# Mutating an antibody Fv against a DUF982 domain-containing protein

The starting design was an antibody Fv that sat across a largely helical face of its target, a DUF982 domain-containing protein. All structures and binding effects described here were computed, and experiments might show something different.

Target: MNIMPRFSPVRVVRSSTGEIKTVGSADDAWKTLLDDWPADEGNCFMSALLICMEVQLGERSPEEARVAFIDAAMEAGVPLLS

Starting design: VH: QVQLQESGPGLVKPSETLSLTCTVSGGSVNSPYFASGWIRQPPGKGLEWIGSIDHSRSTSYNPSLKSRVTISVDTSKNQFSLKMNSMTAADTAVYYCARDAIIPAGRRGGGISYLFYYWGQGTLVTVSS VL: QSALTQPPSVSGAPGQRVAISCTGSSANIGAGNYVHWYQQLPRTAPKLLIYGNSLRPSGVPDRFSGSQSGTSASLVITGLQPEDEADYFCQSYDDSLDAEVFGTGTKVTVL

This is the structural model for those sequences.
Amino acid sequence: MNIMPRFSPVRVVRSSTGEIKTVGSADDAWKTLLDDWPADEGNCFMSALLICMEVQLGERSPEEARVAFIDAAMEAGVPLLS
Amino acid sequence: QVQLQESGPGLVKPSETLSLTCTVSGGSVNSPYFASGWIRQPPGKGLEWIGSIDHSRSTSYNPSLKSRVTISVDTSKNQFSLKMNSMTAADTAVYYCARDAIIPAGRRGGGISYLFYYWGQGTLVTVSS
Amino acid sequence: QSALTQPPSVSGAPGQRVAISCTGSSANIGAGNYVHWYQQLPRTAPKLLIYGNSLRPSGVPDRFSGSQSGTSASLVITGLQPEDEADYFCQSYDDSLDAEVFGTGTKVTVL
Repeated sequence: MNIMPRFSPVRVVRSSTGEIKTVGSADDAWKTLLDDWPADEGNCFMSALLICMEVQLGERSPEEARVAFIDAAMEAGVPLLS
Repeated sequence: QVQLQESGPGLVKPSETLSLTCTVSGGSVNSPYFASGWIRQPPGKGLEWIGSIDHSRSTSYNPSLKSRVTISVDTSKNQFSLKMNSMTAADTAVYYCARDAIIPAGRRGGGISYLFYYWGQGTLVTVSS
Repeated sequence: QSALTQPPSVSGAPGQRVAISCTGSSANIGAGNYVHWYQQLPRTAPKLLIYGNSLRPSGVPDRFSGSQSGTSASLVITGLQPEDEADYFCQSYDDSLDAEVFGTGTKVTVL
């Protein structure tokens, strides 16, 4: 059982569905970036994928993943709540 | 820190089967965030992807080699392995194991691709009588 | 006939700028597939240098930069250092071959 380090949750609104998803770990972020991201392009998107993966290995802090995920959301025009 | 170490014979006779093992430390071979890959490099030449296996045991092989290659995982030893049948002199190369980040192959509508993030030190395999 | 072609060698004096091309096709780079770059120092394993066309992993100096346009990509090294003497390989997924492909490789020599 892998226990993922957590960060202060970020809530995102999926523009295609209006669904609100809560992202509280690098694992949550990684899945969100791969499963239902509006465009799989851009520097912040690619950075967020690798930073989230590095956090899961203990090579980066959870806060780095949180910041990277927020940057990817802003790049893609994904609405954030909070 | 993730580290990879190849092990296996350095000499293989023509027509025989190569069997190599990669031992993973500092991370789980069963992690969903990585695939386990093999790449080779003939002496003084370029790199060739052999294949990769993910945590669900889904395999992707280079079609040029697919008929002779099997990649497998041993979770209990935190290892993954390469078997390559029917070795010839053309298969003489340094063989690297890798842990591959799983990423989109490209923009919009691309499938998945493998980014070779961690590499072993490589092991020379010579095919000779 | 490699799917990704690179010049066999480039050279420069310390402090100079060198550029390495990676020429692909509509089946790989031209399909929008990302380009990654690896540095291979003498007698060592390759190391990831650039990913996603232009991104640097942690620990890679900003004098290494990557770009992509059309069916081609470029790796640029500015402020060339003696330790940059190595082989450099690009990589992309090829939709026609259904395989990860590496470029033919470029030896960088520091004069």

Binder residues are marked HC (heavy chain) or LC (light chain), and unmarked residues belong to the target. Numbering runs sequentially along each chain and follows no antibody scheme.

The target presented a hydrophobic strip of Met46, Leu50, Met53 and Leu57. In CDR-H1, HC Tyr33 lay against Trp30 and hydrogen-bonded to Asp27, while HC Phe34 covered Met53 and Leu57. CDR-H3 ran along the strip, with HC Ile103 on Met46, HC Pro104 beside Phe45 and Leu49, and HC Leu115 on Leu50. HC Tyr117 and HC Tyr118 hydrogen-bonded to Glu54 and Glu59, respectively. LC Tyr34, LC Tyr51 and LC Leu55 gathered around Met46.

Each mutant was built on the reference, the best design up to that point, and compared with it.

## HC P32E

HC P32E came out ahead in the prediction and became the reference. The CDR-H1 proline had only grazed Trp30, whereas the glutamate lay against that ring and formed a salt bridge with Lys31. It also approached the like-charged Asp27, but the new contacts apparently outweighed any repulsion.

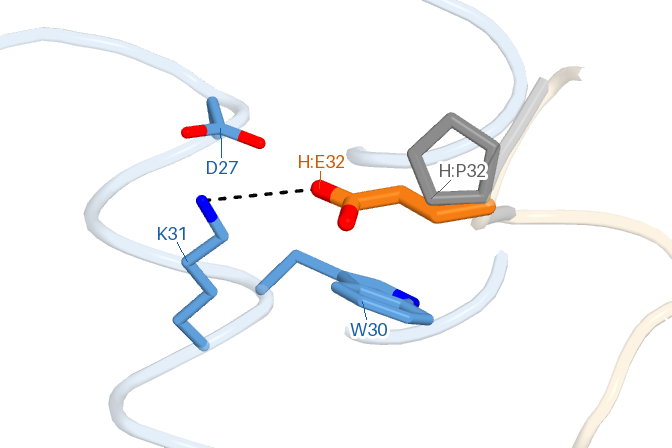
HC P32E is shown with Asp27, Trp30 and Lys31, with the old side chain gray, the new one orange and the target's residues blue. Each close-up shows one of several predicted models, with close polar atoms joined by dashes; the description keeps to bonds found in a majority of the models.

## HC P104I, HC Y117R, LC L55I and LC S58T

With HC P104I, HC Y117R, LC L55I and LC S58T together, computed binding fell sharply. The model could not place this mutant reliably, so its contacts were unknown. The reference had used HC Pro104 against Phe45 and Leu49, HC Tyr117 against Leu50, Met53 and Glu54, and LC Leu55 against Met46, while LC Ser58 just reached Arg60. No single mutation could be blamed.

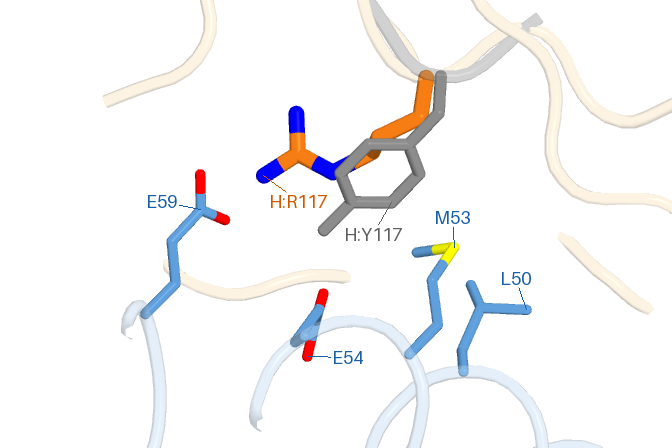
HC Y117R, laid onto the reference pose, is shown with Leu50, Met53, Glu54 and Glu59.

## HC Y33G, HC Y117L, LC L55S and LC D98G

Combining HC Y33G, HC Y117L, LC L55S and LC D98G was predicted to destabilize the complex severely. Glycine at HC 33 gave up the tyrosine's hydrogen bonds to Asp27 and Gln56 and most of its packing, and the neighboring salt bridge to Lys31 vanished. HC Leu117 held Leu50 but lost Met53 and Glu54. LC Ser55 only brushed the target, and LC 98 had no lasting contact in either form. The losses probably added up.

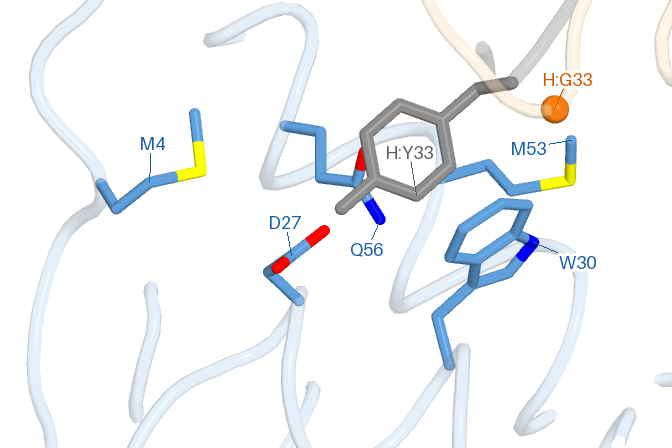
HC Y33G is shown with Met4, Asp27, Trp30, Met53 and Gln56.

## HC L115R

The single mutation HC L115R finished far behind in the prediction. The CDR-H3 leucine had rested on Leu50, and with arginine no dependable binding arrangement emerged. A long, charged side chain was probably hard to accommodate against the hydrophobic strip.

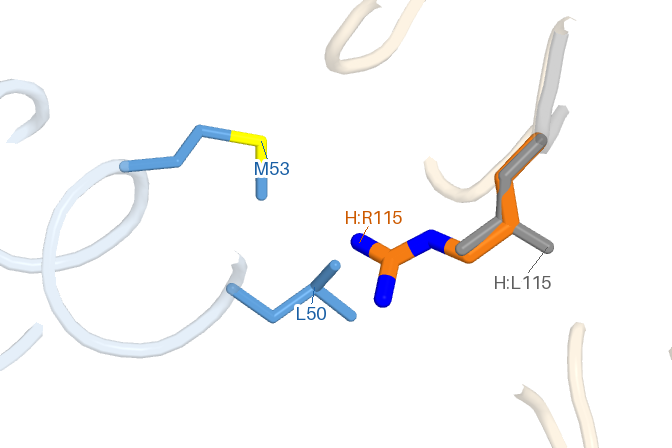
HC L115R, superimposed on the reference pose, is shown with Leu50 and Met53.

## HC E32V, HC Y33N, LC Y34R and LC Y51H

The set HC E32V, HC Y33N, LC Y34R and LC Y51H was predicted to be very harmful. Valine could not maintain the Lys31 salt bridge. HC Asn33 hydrogen-bonded to Trp30 and Gln56 but no longer reached Asp27 or Met53. LC Arg34 preserved the tyrosine's contacts with Met46 and the Asp40 backbone, while LC His51 retained Leu50 and lost Met46. Weakened CDR-H1 contacts were a plausible cause, though not an isolated one.

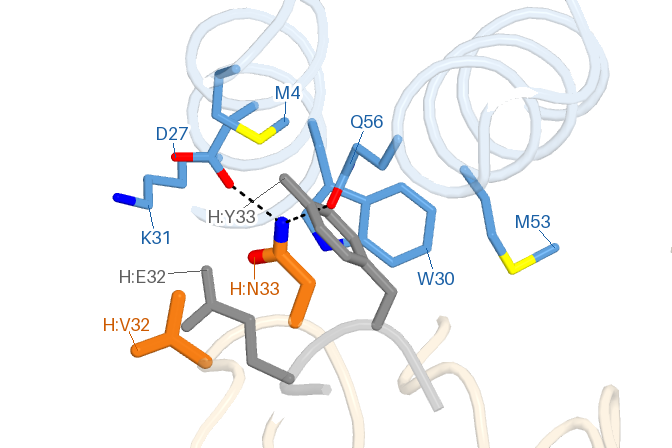
HC Y33N and HC E32V are shown with Met4, Asp27, Trp30, Lys31, Met53 and Gln56.

## LC Y34N

LC Y34N left computed binding about level, and the reference was retained. The CDR-L1 tyrosine had covered Met46 and hydrogen-bonded to the Asp40 backbone, whereas asparagine scarcely reached Met46. HC Leu115 also slipped off Leu50, while HC Tyr117 gained a hydrogen bond to Glu59. That gain may have compensated, or the lost contacts may have been dispensable.

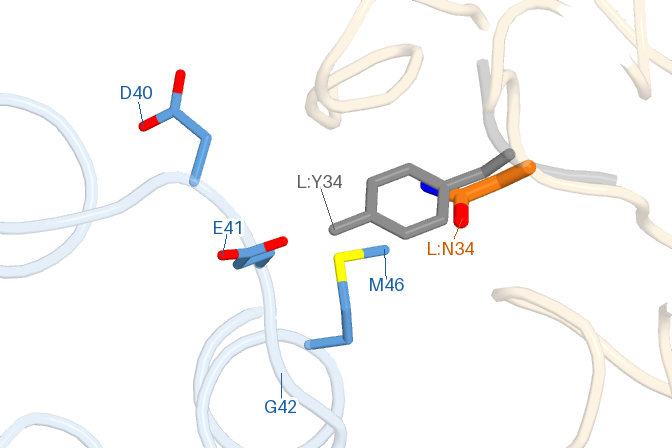
LC Y34N is shown with Asp40, Glu41, Gly42 and Met46.

## HC Y33T, HC F34L, HC Y117V and LC L55M

Computed binding dropped steeply for the mutant carrying HC Y33T, HC F34L, HC Y117V and LC L55M. HC Thr33 touched Trp30 and Gln56 but lacked the tyrosine's hydrogen bonds, and HC Val117 kept only Met53. HC Leu34 still covered Met53 and Leu57, while LC Met55 retained just Asn43. HC Tyr118 also lost its bond to Glu59. Shrinking the two tyrosines, each of which combined packing with hydrogen bonding, seemed the likeliest explanation.

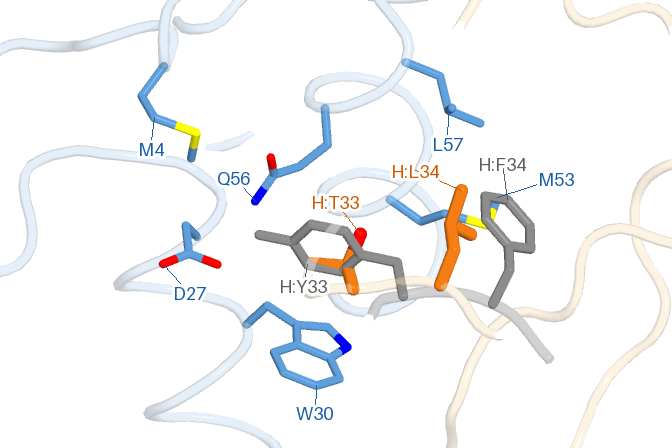
HC Y33T and HC F34L are shown with Met4, Asp27, Trp30, Met53, Gln56 and Leu57.

## LC Y34L

LC Y34L came out behind in the prediction. Leucine made only glancing contact with Met46 and could not hydrogen-bond to Asp40, and HC Leu115 left Leu50. Asparagine had shared those losses without penalty. Here, however, HC Arg107 also lost Glu41 and LC Tyr51 lost Met46, suggesting that the cost lay in disturbed neighbors.

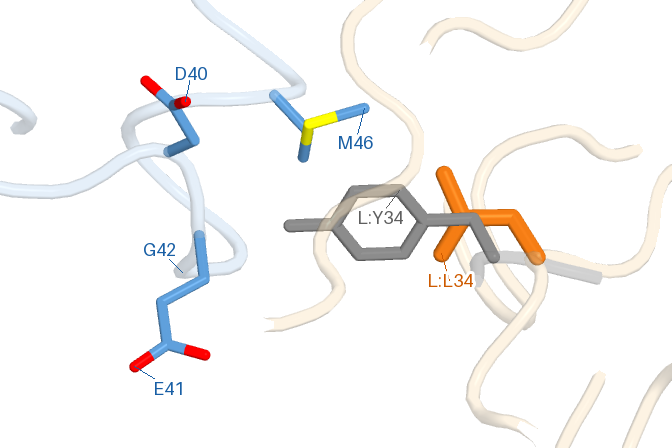
LC Y34L is shown with Asp40, Glu41, Gly42 and Met46.

## LC Y34Q

LC Y34Q was predicted to destabilize the complex. Glutamine stayed on Met46 but lost the Asp40 hydrogen bond. Although the LC Ser58 backbone gained a bond to Glu54, CDR-H3 lost contacts with Asp40, Glu41 and Leu50. Leucine and glutamine both cost the Glu41 contact while asparagine spared it, so this position may have mattered through CDR-H3. Polarity alone did not explain the pattern.

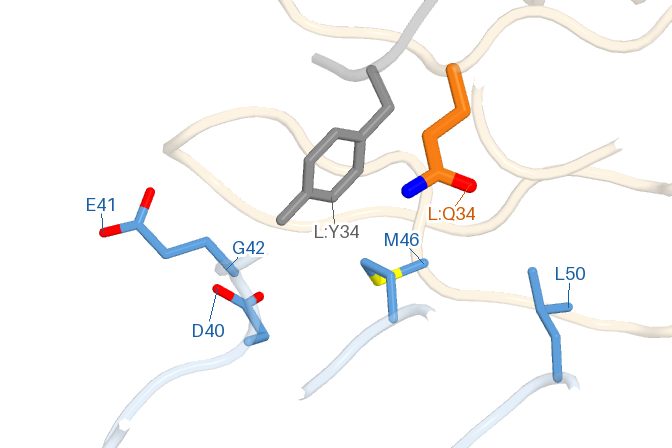
LC Y34Q is shown with Asp40, Glu41, Gly42, Met46 and Leu50.

## HC Y117Q

On its own, HC Y117Q lowered computed binding by a large margin. Glutamine preserved the hydrogen bond to Glu54 but lost the ring's packing against Leu50, Met53 and Glu54. HC Ile103 also left Met46, while HC Pro104 picked up Leu34. The hydrogen bond was evidently insufficient, which pointed to the ring's cover of the hydrophobic strip as a major contribution.

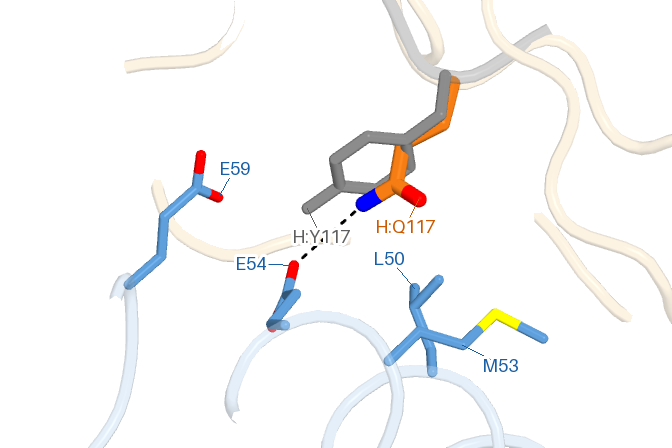
HC Y117Q is shown with Leu50, Met53, Glu54 and Glu59.

## HC F34L

HC F34L alone was predicted to be helpful, and it joined HC P32E in the reference. Leucine met Met53 and Leu57 just as phenylalanine had, and HC Glu32 lost its packing on Trp30. These contacts did not explain the gain, although a smaller aliphatic side chain may have fitted more comfortably. The earlier mutant containing this mutation had probably suffered from its other changes.

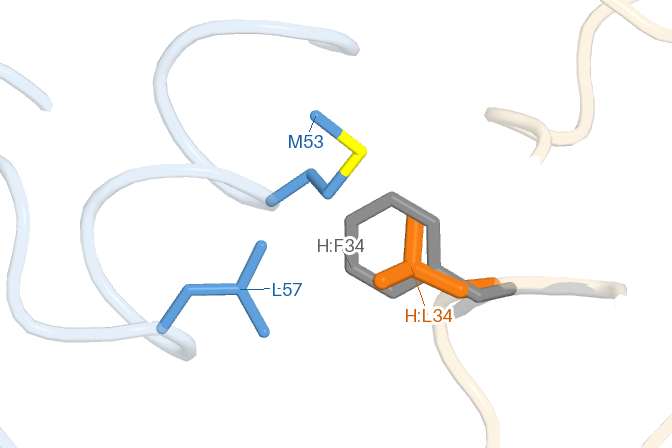
HC F34L is shown with Met53 and Leu57.

## HC P104N

The prediction put HC P104N far behind. Asparagine kept contact with Asp40 and added a hydrogen bond to it, but abandoned Phe45 and Leu49. An exposed polar bond was probably poor compensation for that hydrophobic packing, and proline's rigidity may also have helped shape CDR-H3.

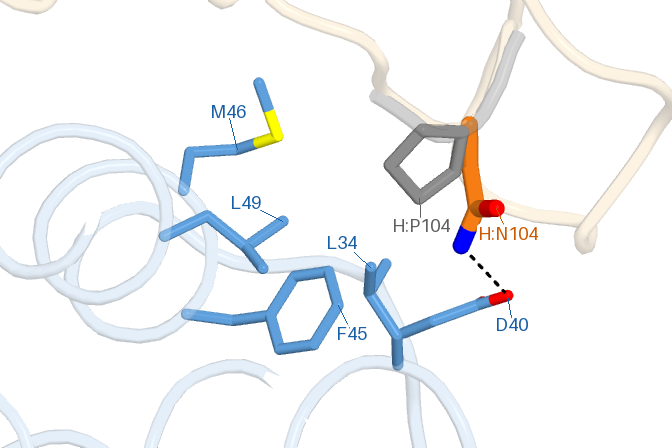
HC P104N is shown with Leu34, Asp40, Phe45, Met46 and Leu49.

## HC R107P, HC G111S, LC L55N and LC S58D

Together, HC R107P, HC G111S, LC L55N and LC S58D were predicted to stabilize the complex, and all were carried into the reference. HC Pro107 kept the arginine's contact with Glu41 and added a main-chain hydrogen bond to the Asp40 backbone. LC Asp58 formed a salt bridge with Arg60, which serine had only skimmed. LC Asn55 retained Asn43 but released Met46 and Ser47, and HC 111 still made no persistent contact.

Nearby, LC Tyr51 gained Ser47, while HC Pro104 and LC Tyr34 let go of Asp40. The new salt bridge and backbone bond were plausible contributors, but neither was tested separately.

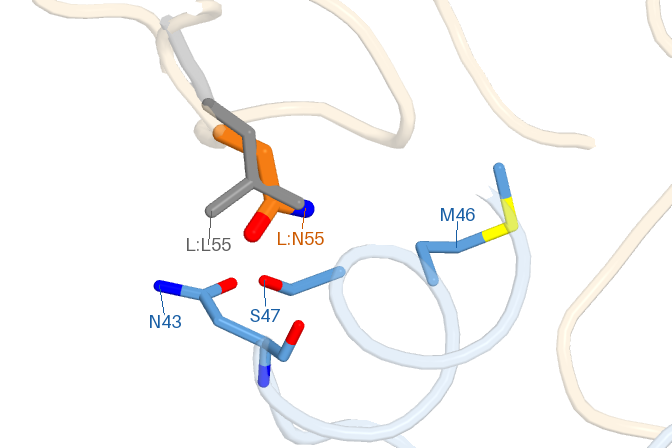
LC L55N is shown with Asn43, Met46 and Ser47.

## HC Y117N, LC Y51S, LC G52A and LC D58Y

A large loss of computed binding followed HC Y117N, LC Y51S, LC G52A and LC D58Y. HC Asn117 and LC Ser51 hardly reached the strip that the tyrosines had covered, although LC Ala52 made firmer contact with Met46. LC Tyr58 lay against Arg60 without a salt bridge, and the Lys31 salt bridge disappeared too. Given the HC Y117Q result, losing that ring might have accounted for much of the drop.

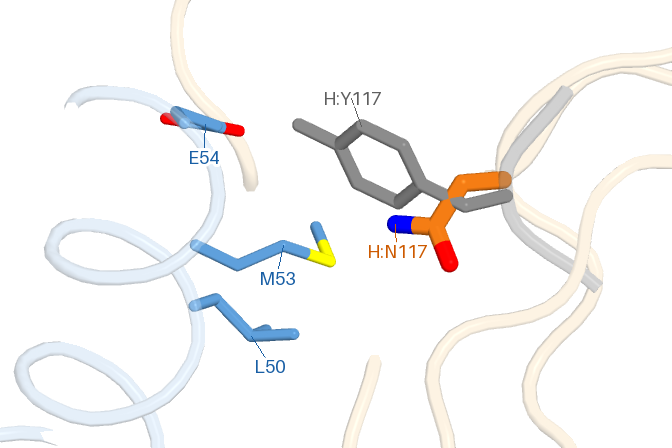
HC Y117N is shown with Leu50, Met53 and Glu54.

## LC G52L

LC G52L was predicted to be strongly harmful. The CDR-L2 glycine had lightly touched Asn43 and Met46, and the mutant could not be positioned with any certainty. Leucine may have been too bulky for the gap, or the loop may have needed glycine's backbone freedom.

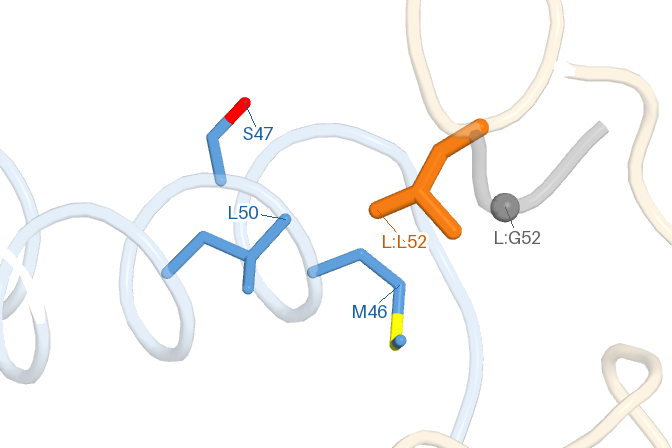
LC G52L is shown with Met46, Ser47 and Leu50.

## LC S54G

LC S54G appeared harmless in the prediction but offered no advantage and was not kept. Glycine gave up the serine's hydrogen bond to Asn43, and HC Pro107 lost its backbone bond to Asp40. Neither bond therefore seemed essential, perhaps because water could satisfy these peripheral polar groups.

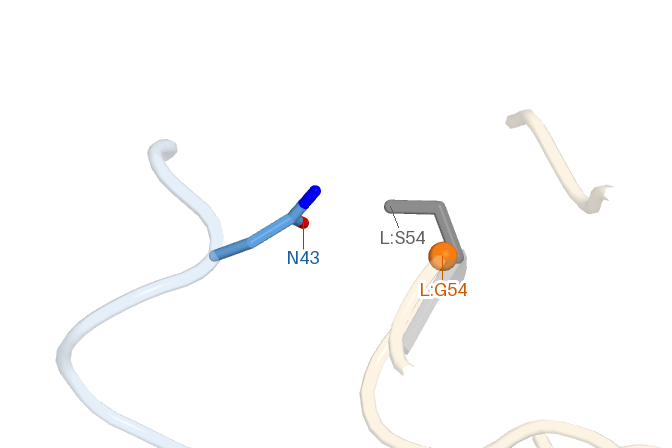
LC S54G is shown with Asn43.

## LC Y51T

Computed binding was essentially unchanged by LC Y51T, so the reference stood. At this framework position, threonine still met Met46 and Leu50 but lost Ser47. HC Arg108 gained a salt bridge with Glu41, and LC Asn55 gained contact with Met46 and a backbone hydrogen bond to Asn43. These adjustments may have offset the missing ring.

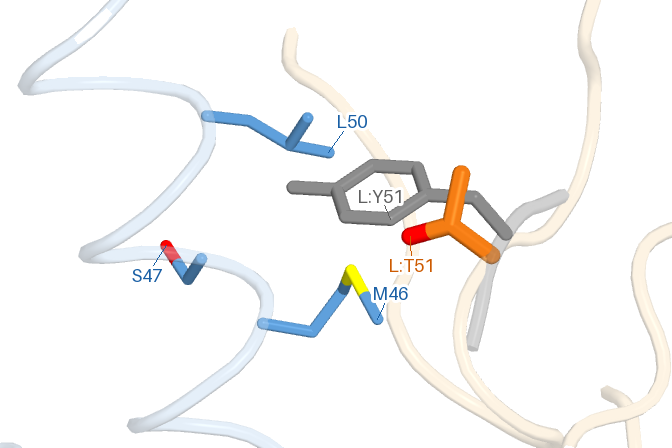
LC Y51T is shown with Met46, Ser47 and Leu50.

## The final design and what the target favored

The best design carried HC P32E, HC F34L, HC R107P, HC G111S, LC L55N and LC S58D. It came out far ahead of the start in the prediction, with a confidently modelled interface.

Final design: VH: QVQLQESGPGLVKPSETLSLTCTVSGGSVNSEYLASGWIRQPPGKGLEWIGSIDHSRSTSYNPSLKSRVTISVDTSKNQFSLKMNSMTAADTAVYYCARDAIIPAGPRGGSISYLFYYWGQGTLVTVSS VL: QSALTQPPSVSGAPGQRVAISCTGSSANIGAGNYVHWYQQLPRTAPKLLIYGNSNRPDGVPDRFSGSQSGTSASLVITGLQPEDEADYFCQSYDDSLDAEVFGTGTKVTVL

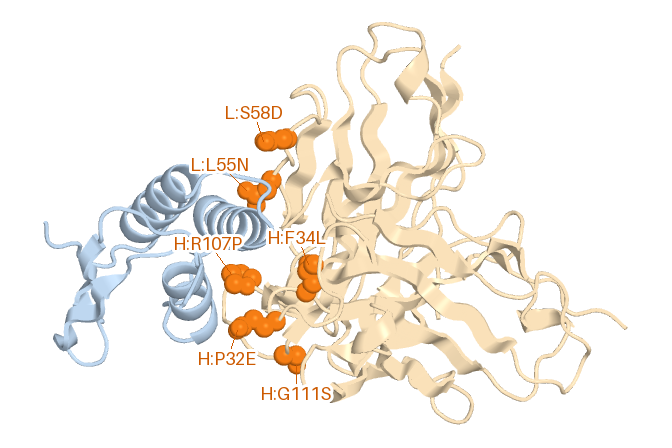
The whole final complex is shown with the target pale blue, the binder pale orange and the side chains that differ from the start as orange spheres.

The predictions favored nonpolar cover over the target's hydrophobic surface: tyrosine at HC 117 across Leu50 and Met53, with its hydrogen bond to Glu54; leucine at HC 115 on Leu50; proline at HC 104 against Phe45; and leucine at HC 34 on Met53 and Leu57. Tyrosine at HC 33 also looked worth keeping beside Asp27, Trp30 and Gln56, though it was never changed alone.

At the edges, they favored acidic side chains facing basic ones, namely HC Glu32 opposite Lys31 and, on evidence from combined mutations only, LC Asp58 opposite Arg60. There was latitude for asparagine at LC 34, threonine at LC 51 and glycine at LC 54. The predictions argued against leucine or glutamine at LC 34, bulk at LC 52 and, most consistently, trading CDR-H3's hydrophobic packing for polar or charged side chains.